The target is a bacterial NUDIX hydrolase, or possibly one domain of it, and the binder is a 122-residue nanobody (VHH). All structures and binding outcomes here are computational predictions, not assay results.

Target sequence: MNPPPVAAAPSATLVLLRDAPKGVEVLLVRRNRRLDFHGGAWVFPGGRIDDADRASGVGELDAARRAAVRELQEEAGLTVDPEPLLHVSTWTTPEIAPKRFRTLFFVARGDGAVQVDGGEIHDHRWIAPRVALEQQIAGELELPPPQHVTLLMIEPFASVDDVLDSVRASEPIDFTPRFVRSAGDPVCLYEGDAGYETGVLDAPGARHRLWLSAPQWRYERS

Starting nanobody: QVQLVESGGGSVQPGGSLRLSCVVSGYTVRDFIVGWFRQVPGKGLEWVSGIIAEDGETYYADSVKGRFTISQDNAKNTVYLQMNSLKPEDTAMYYCAAVFSYSGSDFQLFYWGKGTQVTVSS

Modelled complex:
């Protein structure tokens, strides 16, 4: 019998895409000063939705777009229009965590010279999804599950337009992990997985899960 | 690489006590939120207890309140779970897990130990 979940603070994240000679690149930024070892995780720009983002009584989605654009400007010095931002996924911190965020992820086209803020963000990279995933396997780069799964979703496409068309044609995907163990390895179960409510990995039916086994994570969605 | 190693499991009779340890290596425990989870074979993970190591705030599942105490020793880079008044239903594999507390997307990166068995039986 667990305590009720802590309320999840609303947040927004922007997957900024550009065309490059070898396909699509995404903008990753390196958070923070406290993570001297490994240099910290590489993440998409983003942050909390604040009161200014909700001005004029806009709905959650539009407030999140405003926050994503504002955070991009603050963290990377880049500007994009909020209207073209396409909602691709929502990542919510597990119900069991004592501190929680509900984060809307958007994709958009962008380019330009990045200027990191020097405070929370110390570095940046424009990187091909396949290169980032390979570096994660090699232990050279640390990606949280949202970055990992999002890079997997983008990697098959040759152009930003193809990514955007795919996102327009799809419904946004929900990710609120529930953890189980399999042969010592953790597994994240997500909404729609046949075992999501029970924690039973072998339950027959739909899959929506991430196997956190070294060296290569395995994402399933059917 | 961040690694978590649990120890202190074993067999005890009902009413007994055990203290579990979660030793963190590769990074300072102070910047983590650390939790204890348990699993009975064939069931999902159950959250047991958690500590926000930066400020020392502690949290407990209702099933263990008053019997279990989570604590930390930053000098040893270790989190403890003191388990008193143990019951047969506390029998499980106990895991520690740690997560950095940042913005929403990076708060999904959990590091897990391999577990330590606790068995409570007559």
């Amino acid at each position: 019998m667990n305590p009720p979940p802590v309320a999840a603070a609303p947040s927004a994240t922007l997957v900024l895409l550009r065309d490059a000679p070898k396909g699509v690149e995404v903008l990753l930024v390196r958070r923070n000063r406290r993570l001297d070892f490994h240099g910290g995780a590489w993440v998409f720009p983003g942050g909390r939705i604040d009161d200014a983002d909700r001005a004029s009584g806009v709905g959650e989605l539009d407030a999140a777009r405003r926050a994503a654009v504002r955070e991009l400007q603050e963290e990377a010095g880049l500007t994009v229009d909020p209207e073209p931002l396409l909602h691709v996924s929502t990542w919510t911190t597990p119900e069991i965590a004592p501190k929680r965020f509900r984060t809307l992820f958007f994709v958009a086209r962008g380019d330009g010279a990045v200027q990191v803020d020097g405070g929370e963000i110390h570095d940046h990279r424009w990187i091909a999804p396949r290169v980032a995933l390979e570096q994660q396997i090699a232990g050279e780069l640390e990606l949280p599950p949202p970055q990992h799964v999002t890079l997997l979703m983008i990697e098959p496409f040759a152009s930003v337009d193809d990514v955007l068309d795919s996102v327009r044609a799809s419904e946004p995907i929900d990710f609120t992990p529930r953890f189980v163990r399999s042969a010592g390895d953790p597994v994240c179960l997500y909404e729609g997985d046949a075992g999501y409510e029970t924690g039973v990995l072998d339950a027959p039916g739909a899959r929506h899960r991430l196997w956190l086994s070294a060296p290569q994570w395995r994402y399933e969605r059917s | 690489q961040v690694q978590l190693v649990e120890s202190g499991g074993g067999s005890v009779q009902p009413g007994g006590s055990l203290r579990l340890s979660c030793v963190v290596s590769g990074y300072t425990v102070r910047d983590f939120i650390v939790g204890w989870f348990r699993q009975v074979p064939g069931k999902g993970l159950e959250w047991v207890s958690g500590i926000i190591a930066e400020d020392g705030e502690t949290y407990y599942a209702d099933s263990v309140k008053g019997r279990f105490t989570i604590s930390q020793d930053n000098a040893k880079n270790t989190v403890y779970l003191q388990m008193n008044s143990l019951k047969p239903e506390d029998t499980a594999m106990y895991y520690c897990a740690a997560v950095f507390s940042y913005s929403g997307s990076d708060f999904q990166l959990f590091y897990w130990g391999k577990g330590t068995q606790v068995t409570v039986s007559s």

The site spans a proline-rich target stretch from Trp91 to Lys99, a region around Arg31, a patch from Glu142 to Pro146, and a strand carrying Phe179 and Arg181. The nanobody meets it with all three CDRs and part of its framework. Numbering is sequential along each chain, not an antibody scheme. Mutations are always in the binder, and each candidate is built on and compared with the reference, the best design so far.

The first candidate carries V99Y and S105D, both in CDR3. Val99 has no stable contact, and Ser105 hydrogen-bonds to target Gln147. Against the starting design, predicted binding is stronger, and this becomes the reference. In a shifted pose, Tyr99 rests on target Ala97 and Asp105 forms a salt bridge with target Arg31. Either the added packing or the charge pairing could be responsible.

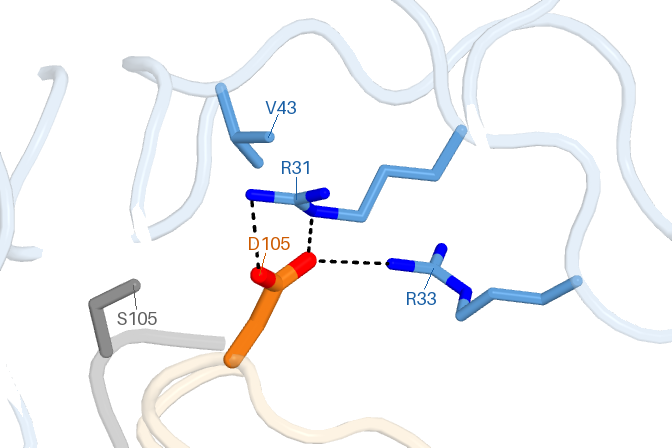
S105D near target Arg31, Arg33 and Val43, with the old binder laid onto the new pose, the old side chain gray, the new one orange and target residues blue. The close-ups each come from a single predicted structure, whose polar contacts are dashed; the discussion ignores those that don't recur across predictions.

D105S and Q108F come next. Asp105 pairs with target Arg31, while Gln108 lies against target Trp91, Pro145, Pro146 and Pro177 and hydrogen-bonds to the Thr92 backbone. The pair is probably a much worse binder. Ser105 touches target Gly46, and Phe108 sits among target Trp91, Thr92, Thr93, Pro146 and Pro177. Losing both the salt bridge and the hydrogen bond may be the cost, and binder Ile52 also leaves target Pro98.

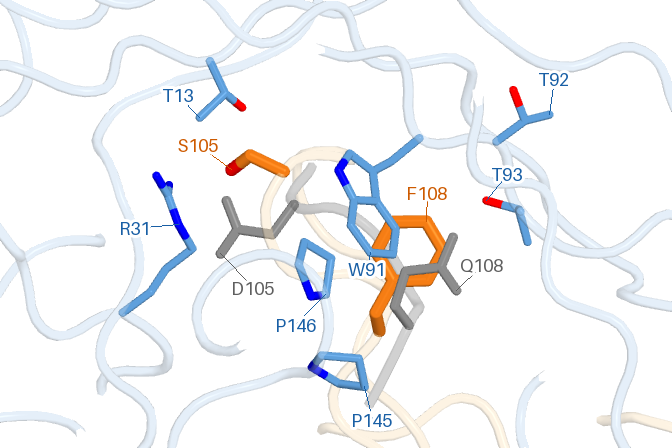
Q108F and D105S with target Thr13, Arg31, Trp91, Thr92, Thr93, Pro145 and Pro146.

L109I and F110Y alter Leu109, which contacts target Glu142 and Pro144, and Phe110, which contacts target Pro94 and Phe179. The variant gives a predicted loss of affinity. The pose shifts and the positions roughly trade partners: Ile109 takes target Pro94 and Phe179, and Tyr110 takes Pro144 and Pro145. Binder Ile33 also loses target Pro98 and Lys99, so these conservative changes seem to unsettle the wider fit.

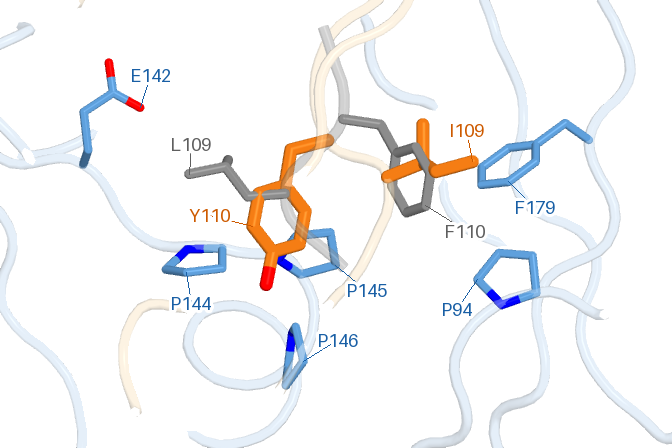
F110Y and L109I with target Pro94, Glu142, Pro144, Pro145, Pro146 and Phe179.

Another candidate combines S103G with Q108F. Ser103 only grazes target Phe101, and Gln108 has its contacts around target Trp91 and Thr92. In the model, the combination hurts binding badly. The pose moves, Gly103 brushes target Arg31, and Phe108 reaches only target Trp91 and Pro146. A poorly seated ring may not repay the lost hydrogen bond.

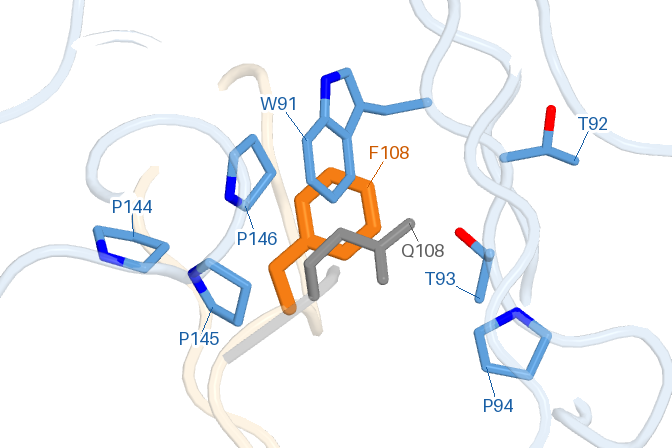
Q108F with target Trp91 to Pro94 and Pro144 to Pro146.

Y102G is then paired with Q108F. Tyr102 leans on target Arg33, and Gln108 is still bonded to the target's Thr92 backbone. Binding rises, per the model, and both mutations enter the reference. Gly102 makes no lasting contact, but Phe108 now nestles among target Trp91, Thr92, Thr93, Thr103 and Pro146. Glycine may let the loop seat the ring better. Since Q108F fares badly with its earlier partners, its value appears to depend on the rest of CDR3.

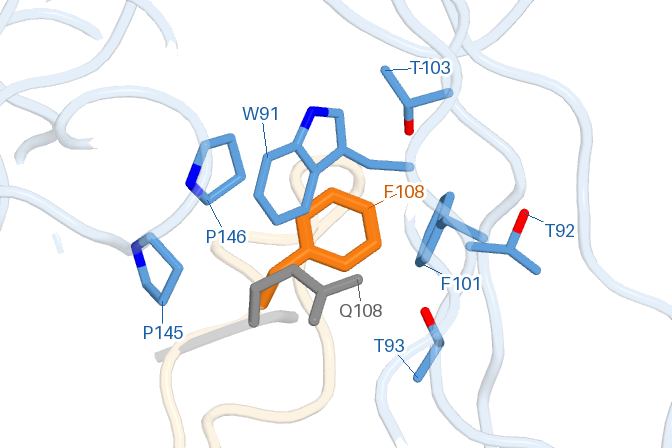
Q108F with target Trp91, Thr92, Thr93, Phe101, Thr103, Pro145 and Pro146.

I33E and D106L change CDR1 residue Ile33, which covers target Pro98 and Lys99, and Asp106, which has no consistent partner. Compared with the reference, predicted binding is far weaker. Glu33 finds a salt bridge with target Arg33 in a shifted pose, while Leu106 skims target Arg31, Phe101 and Thr103. Binder Ile52 and Tyr59 both leave target Pro98, suggesting that the new charge pair does not make up for the lost nonpolar packing.

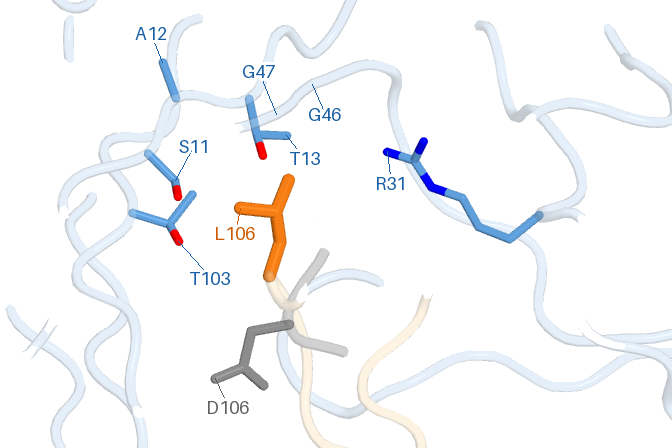
D106L with target Ser11 to Thr13, Arg31, Gly46, Gly47 and Thr103.

Y27T and T28S also lie in CDR1, where Tyr27 contacts target Arg34 and Phe37, and Thr28 contacts the same arginine. This is probably a neutral change, and the reference stays. Thr27 hydrogen-bonds to the target's Arg34 backbone and touches Leu35, while Ser28 hardly reaches Arg34. This edge of the interface seems tolerant of smaller polar residues.

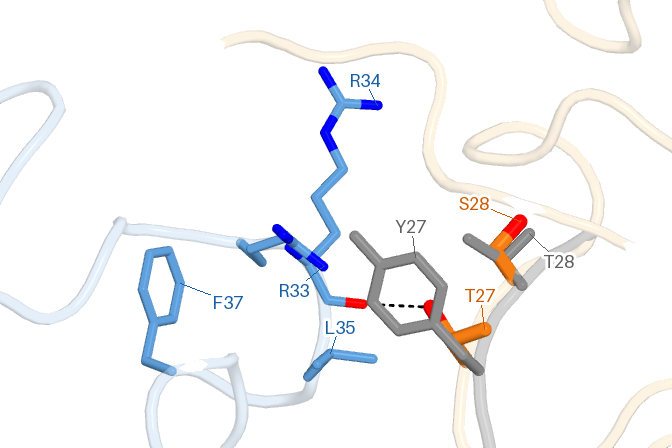
Y27T and T28S with target Arg33, Arg34, Leu35 and Phe37.

L109N and F110W replace Leu109, now against target Glu142, Pro144 and Pro145, and Phe110, against target Pro94 and Phe179. The result is a predicted affinity gain, and both are carried forward. Asn109 hydrogen-bonds to target Glu142 and keeps Pro144, while Trp110 adds target Ala97 to the old ring's partners. An amide plausibly suits the carboxylate better than leucine does, and the larger ring covers more nonpolar surface, though their shares cannot be separated.

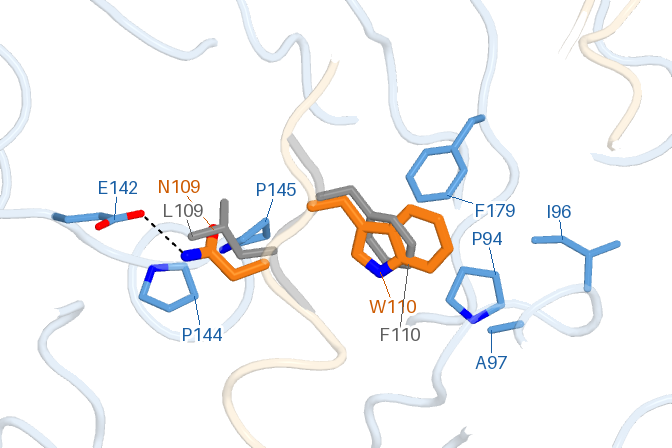
L109N and F110W with target Pro94, Ile96, Ala97, Glu142, Pro144, Pro145 and Phe179.

D105R and Y111R put arginines in place of Asp105, which touches target Val43 and pairs with Arg31, and Tyr111, which hydrogen-bonds to target Glu142. The model finds that they greatly hurt binding. The pose shifts, with Arg105 bonding to the backbone of target Phe44 and Gly46, and Arg111 forming a salt bridge with target Glu142 and touching Phe37. A long cation may be unwelcome near target Arg31, and binder Phe107 and Phe108 lose some packing too.

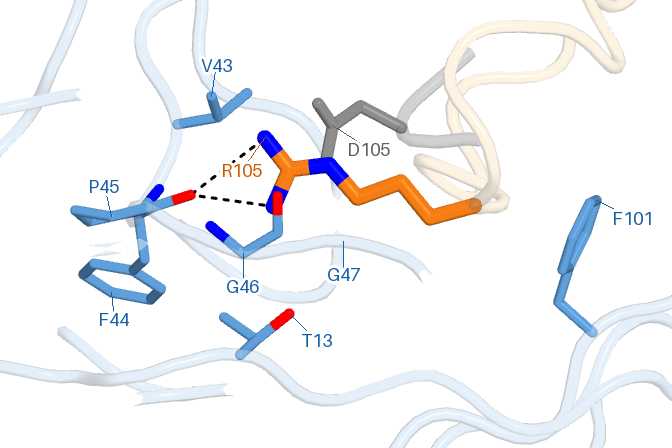
D105R with target Thr13, Val43 to Gly47 and Phe101, the old binder laid onto the new pose.

F100L and Y111I remove two rings: Phe100, on target Arg33, and Tyr111, on target Glu142. Modelled binding holds steady, so neither is kept. Leu100 moves to target Phe37, which binder Val2 also reaches, and Ile111 has no regular contact. The tyrosine's hydrogen bond looks dispensable, or is offset by the new packing.

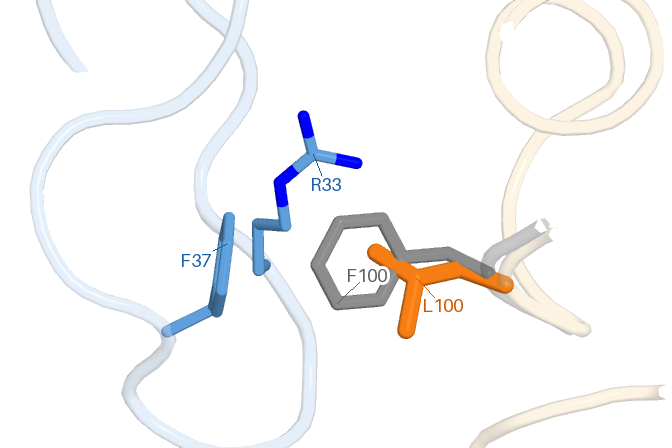
F100L with target Arg33 and Phe37.

D31W and D105I each take away a salt bridge, from Asp31 to target Arg34 and from Asp105 to target Arg31. Predicted binding is equivalent to that of the reference, which is retained. Trp31 lies along target Arg34, and Ile105 meets target Val43, Phe105, Pro146 and Gln147. Nonpolar contact can apparently stand in for these charge pairs.

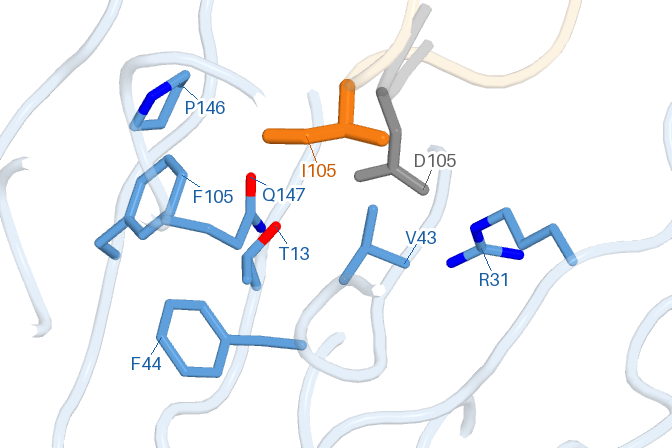
D105I with target Thr13, Arg31, Val43, Phe44, Phe105, Pro146 and Gln147.

I33Q and N109D affect Ile33, on target Pro98 and Lys99, and Asn109, bonded to target Glu142. This candidate probably binds far worse. Gln33 keeps only a faint touch on those partners, and Asp109, though still on target Pro144, brings a negative charge close to Glu142. Weaker packing and charge repulsion are both plausible causes.

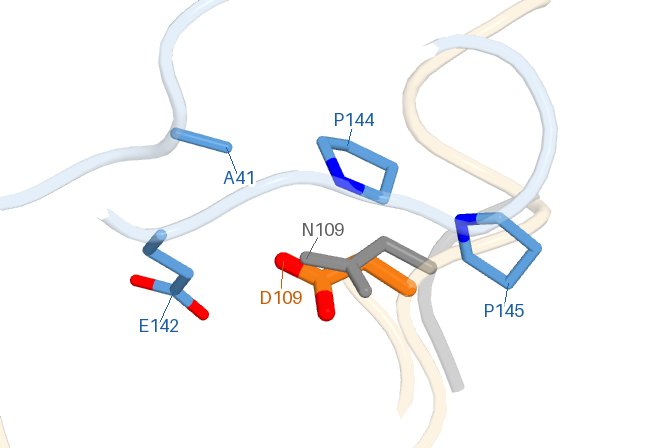
N109D with target Ala41, Glu142, Pro144 and Pro145.

R30S and N109Y change Arg30, which has no steady partner, and Asn109, beside target Glu142 and Pro144. They lead to a large predicted loss of affinity. Ser30 is likewise unengaged, while Tyr109 keeps the hydrogen bond and spreads over target Glu142 to Pro145 and Trp217. These contacts do not explain the result, although binder Gln39 loses its bond to the target's Arg181 backbone and binder Phe108 leaves target Phe101.

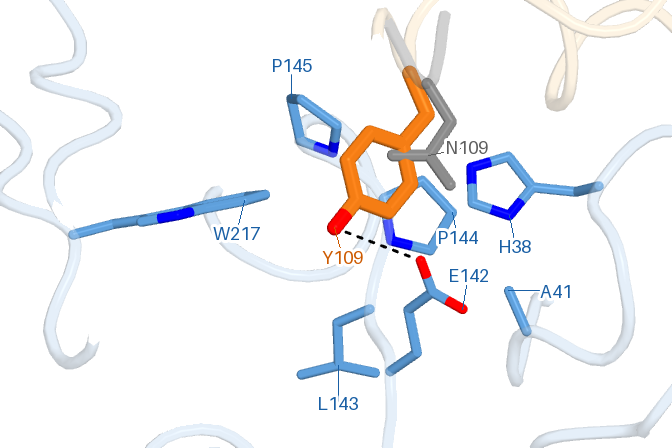
N109Y with target His38, Ala41, Glu142 to Pro145 and Trp217.

N109I and W110F act on Asn109, bonded to target Glu142, and Trp110, which spans target Pro94, Ala97 and Phe179. Together they are computed to hurt binding severely. The nanobody adopts a different pose, with Ile109 on target Phe179 and Phe110 on target Glu142. This echoes the earlier L109I candidate, hinting that a β-branched residue here puts the loop out of register.

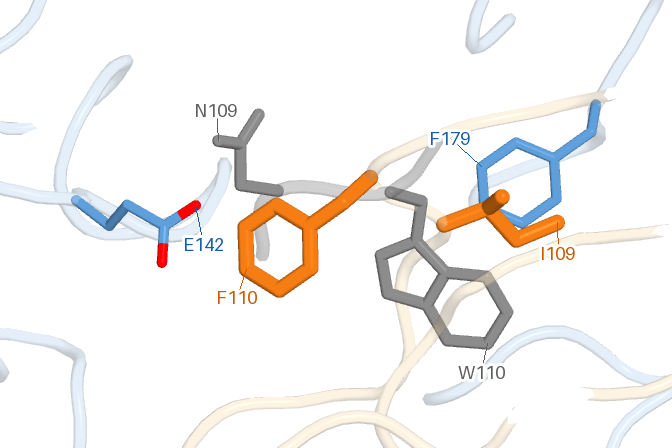
W110F and N109I with target Glu142 and Phe179, the old binder laid onto the new pose.

I52L and D105N modify CDR2 residue Ile52, on target Pro98 and Lys99, and Asp105, paired with target Arg31. Binding drops sharply, per the model. Leu52 keeps only target Lys99, and Asn105 touches target Val43 and hydrogen-bonds to Thr13 and the Phe44 backbone. Because the D105I candidate manages without the salt bridge, its loss is an incomplete explanation, and losing target Pro98 may also matter.

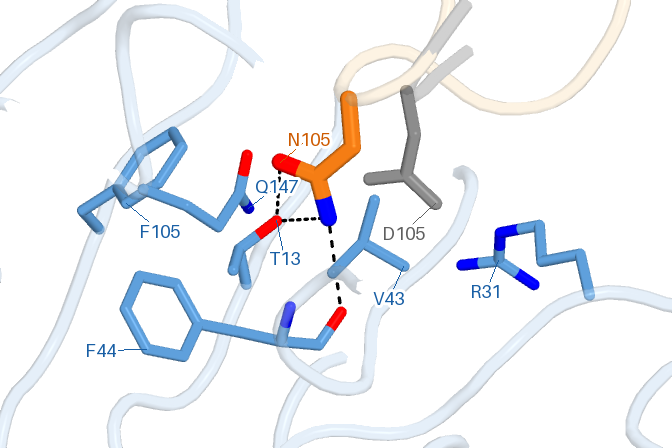
D105N with target Thr13, Arg31, Val43, Phe44, Phe105 and Gln147.

G104I and W110Y replace Gly104, which just reaches target Phe101, and Trp110, on target Pro94, Ala97 and Phe179. Predicted binding matches the reference, which stands. Ile104 contacts target Gly47, Arg48 and Phe101, while Tyr110 holds target Pro94 and Phe179 but not Ala97. The smaller ring seems adequate in this setting, perhaps helped by the added isoleucine.

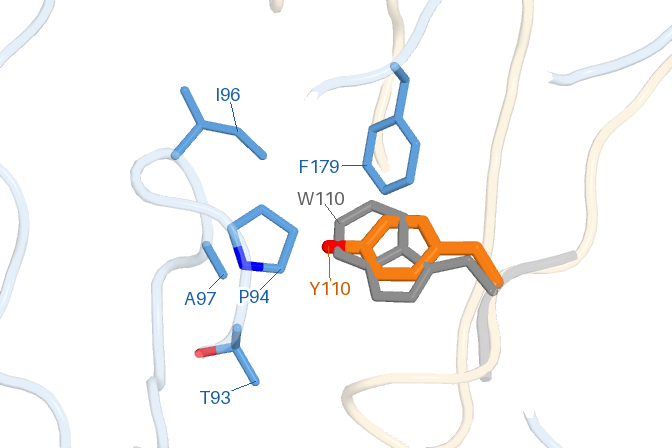
W110Y with target Thr93, Pro94, Ile96, Ala97 and Phe179.

Y99L and F108L exchange aromatics for leucine. Tyr99 touches target Ala97 and hydrogen-bonds to the Lys99 backbone, and Phe108 sits among target Trp91 to Thr93, Phe101, Thr103 and Pro146. This is probably a worse binder, and it is set aside. Leu99 has no stable contact, and Leu108 meets only target Trp91, Pro146 and Pro177. Leucine likely lacks the reach and breadth of the rings.

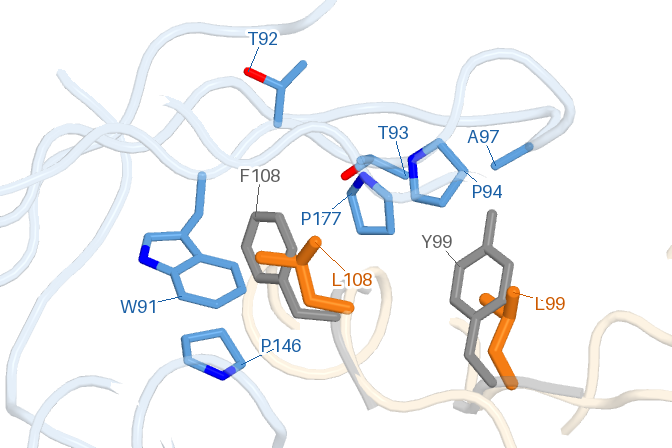
F108L and Y99L with target Trp91 to Pro94, Ala97, Pro146 and Pro177.

The best design overall is the candidate that introduces L109N and F110W, and it also carries V99Y, Y102G, S105D and Q108F. It is predicted to bind far better than the starting nanobody, with a confidently modelled interface.

Final nanobody: QVQLVESGGGSVQPGGSLRLSCVVSGYTVRDFIVGWFRQVPGKGLEWVSGIIAEDGETYYADSVKGRFTISQDNAKNTVYLQMNSLKPEDTAMYYCAAYFSGSGDDFFNWYWGKGTQVTVSS

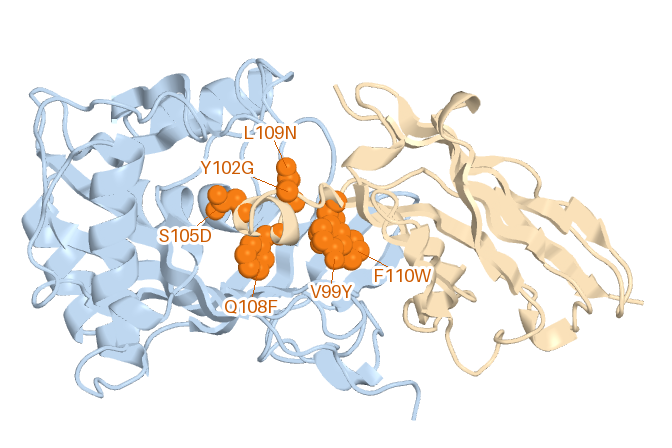
The final complex, with the target pale blue, the binder pale orange and side chains that differ from the start as orange spheres.

The predictions favor a CDR3 that lays aromatic rings on the target's nonpolar surfaces: Tyr99 at target Ala97, Phe108 near target Trp91 when accompanied by Gly102, and tryptophan or tyrosine at 110 across target Pro94 and Phe179. Position 109 does best with a small, neutral hydrogen-bond donor facing target Glu142. Position 105 accepts aspartate paired with target Arg31, or isoleucine on the nearby hydrophobic residues. Binder Ile33, Ile52 and Tyr59 cover target Pro98, while framework residues Gln39, Leu45 and Trp112 hold the strand from target Phe179 to Arg181. Binder positions 27, 28, 31 and 100 look more forgiving.

The predictions disfavor polar residues at binder position 33, arginine or asparagine at 105, and acidic, bulky aromatic or β-branched residues at 109, though each was tested alongside another mutation. New salt bridges and hydrogen bonds do not by themselves signal a better design, especially when the pose shifts or packing on target Pro98 is lost.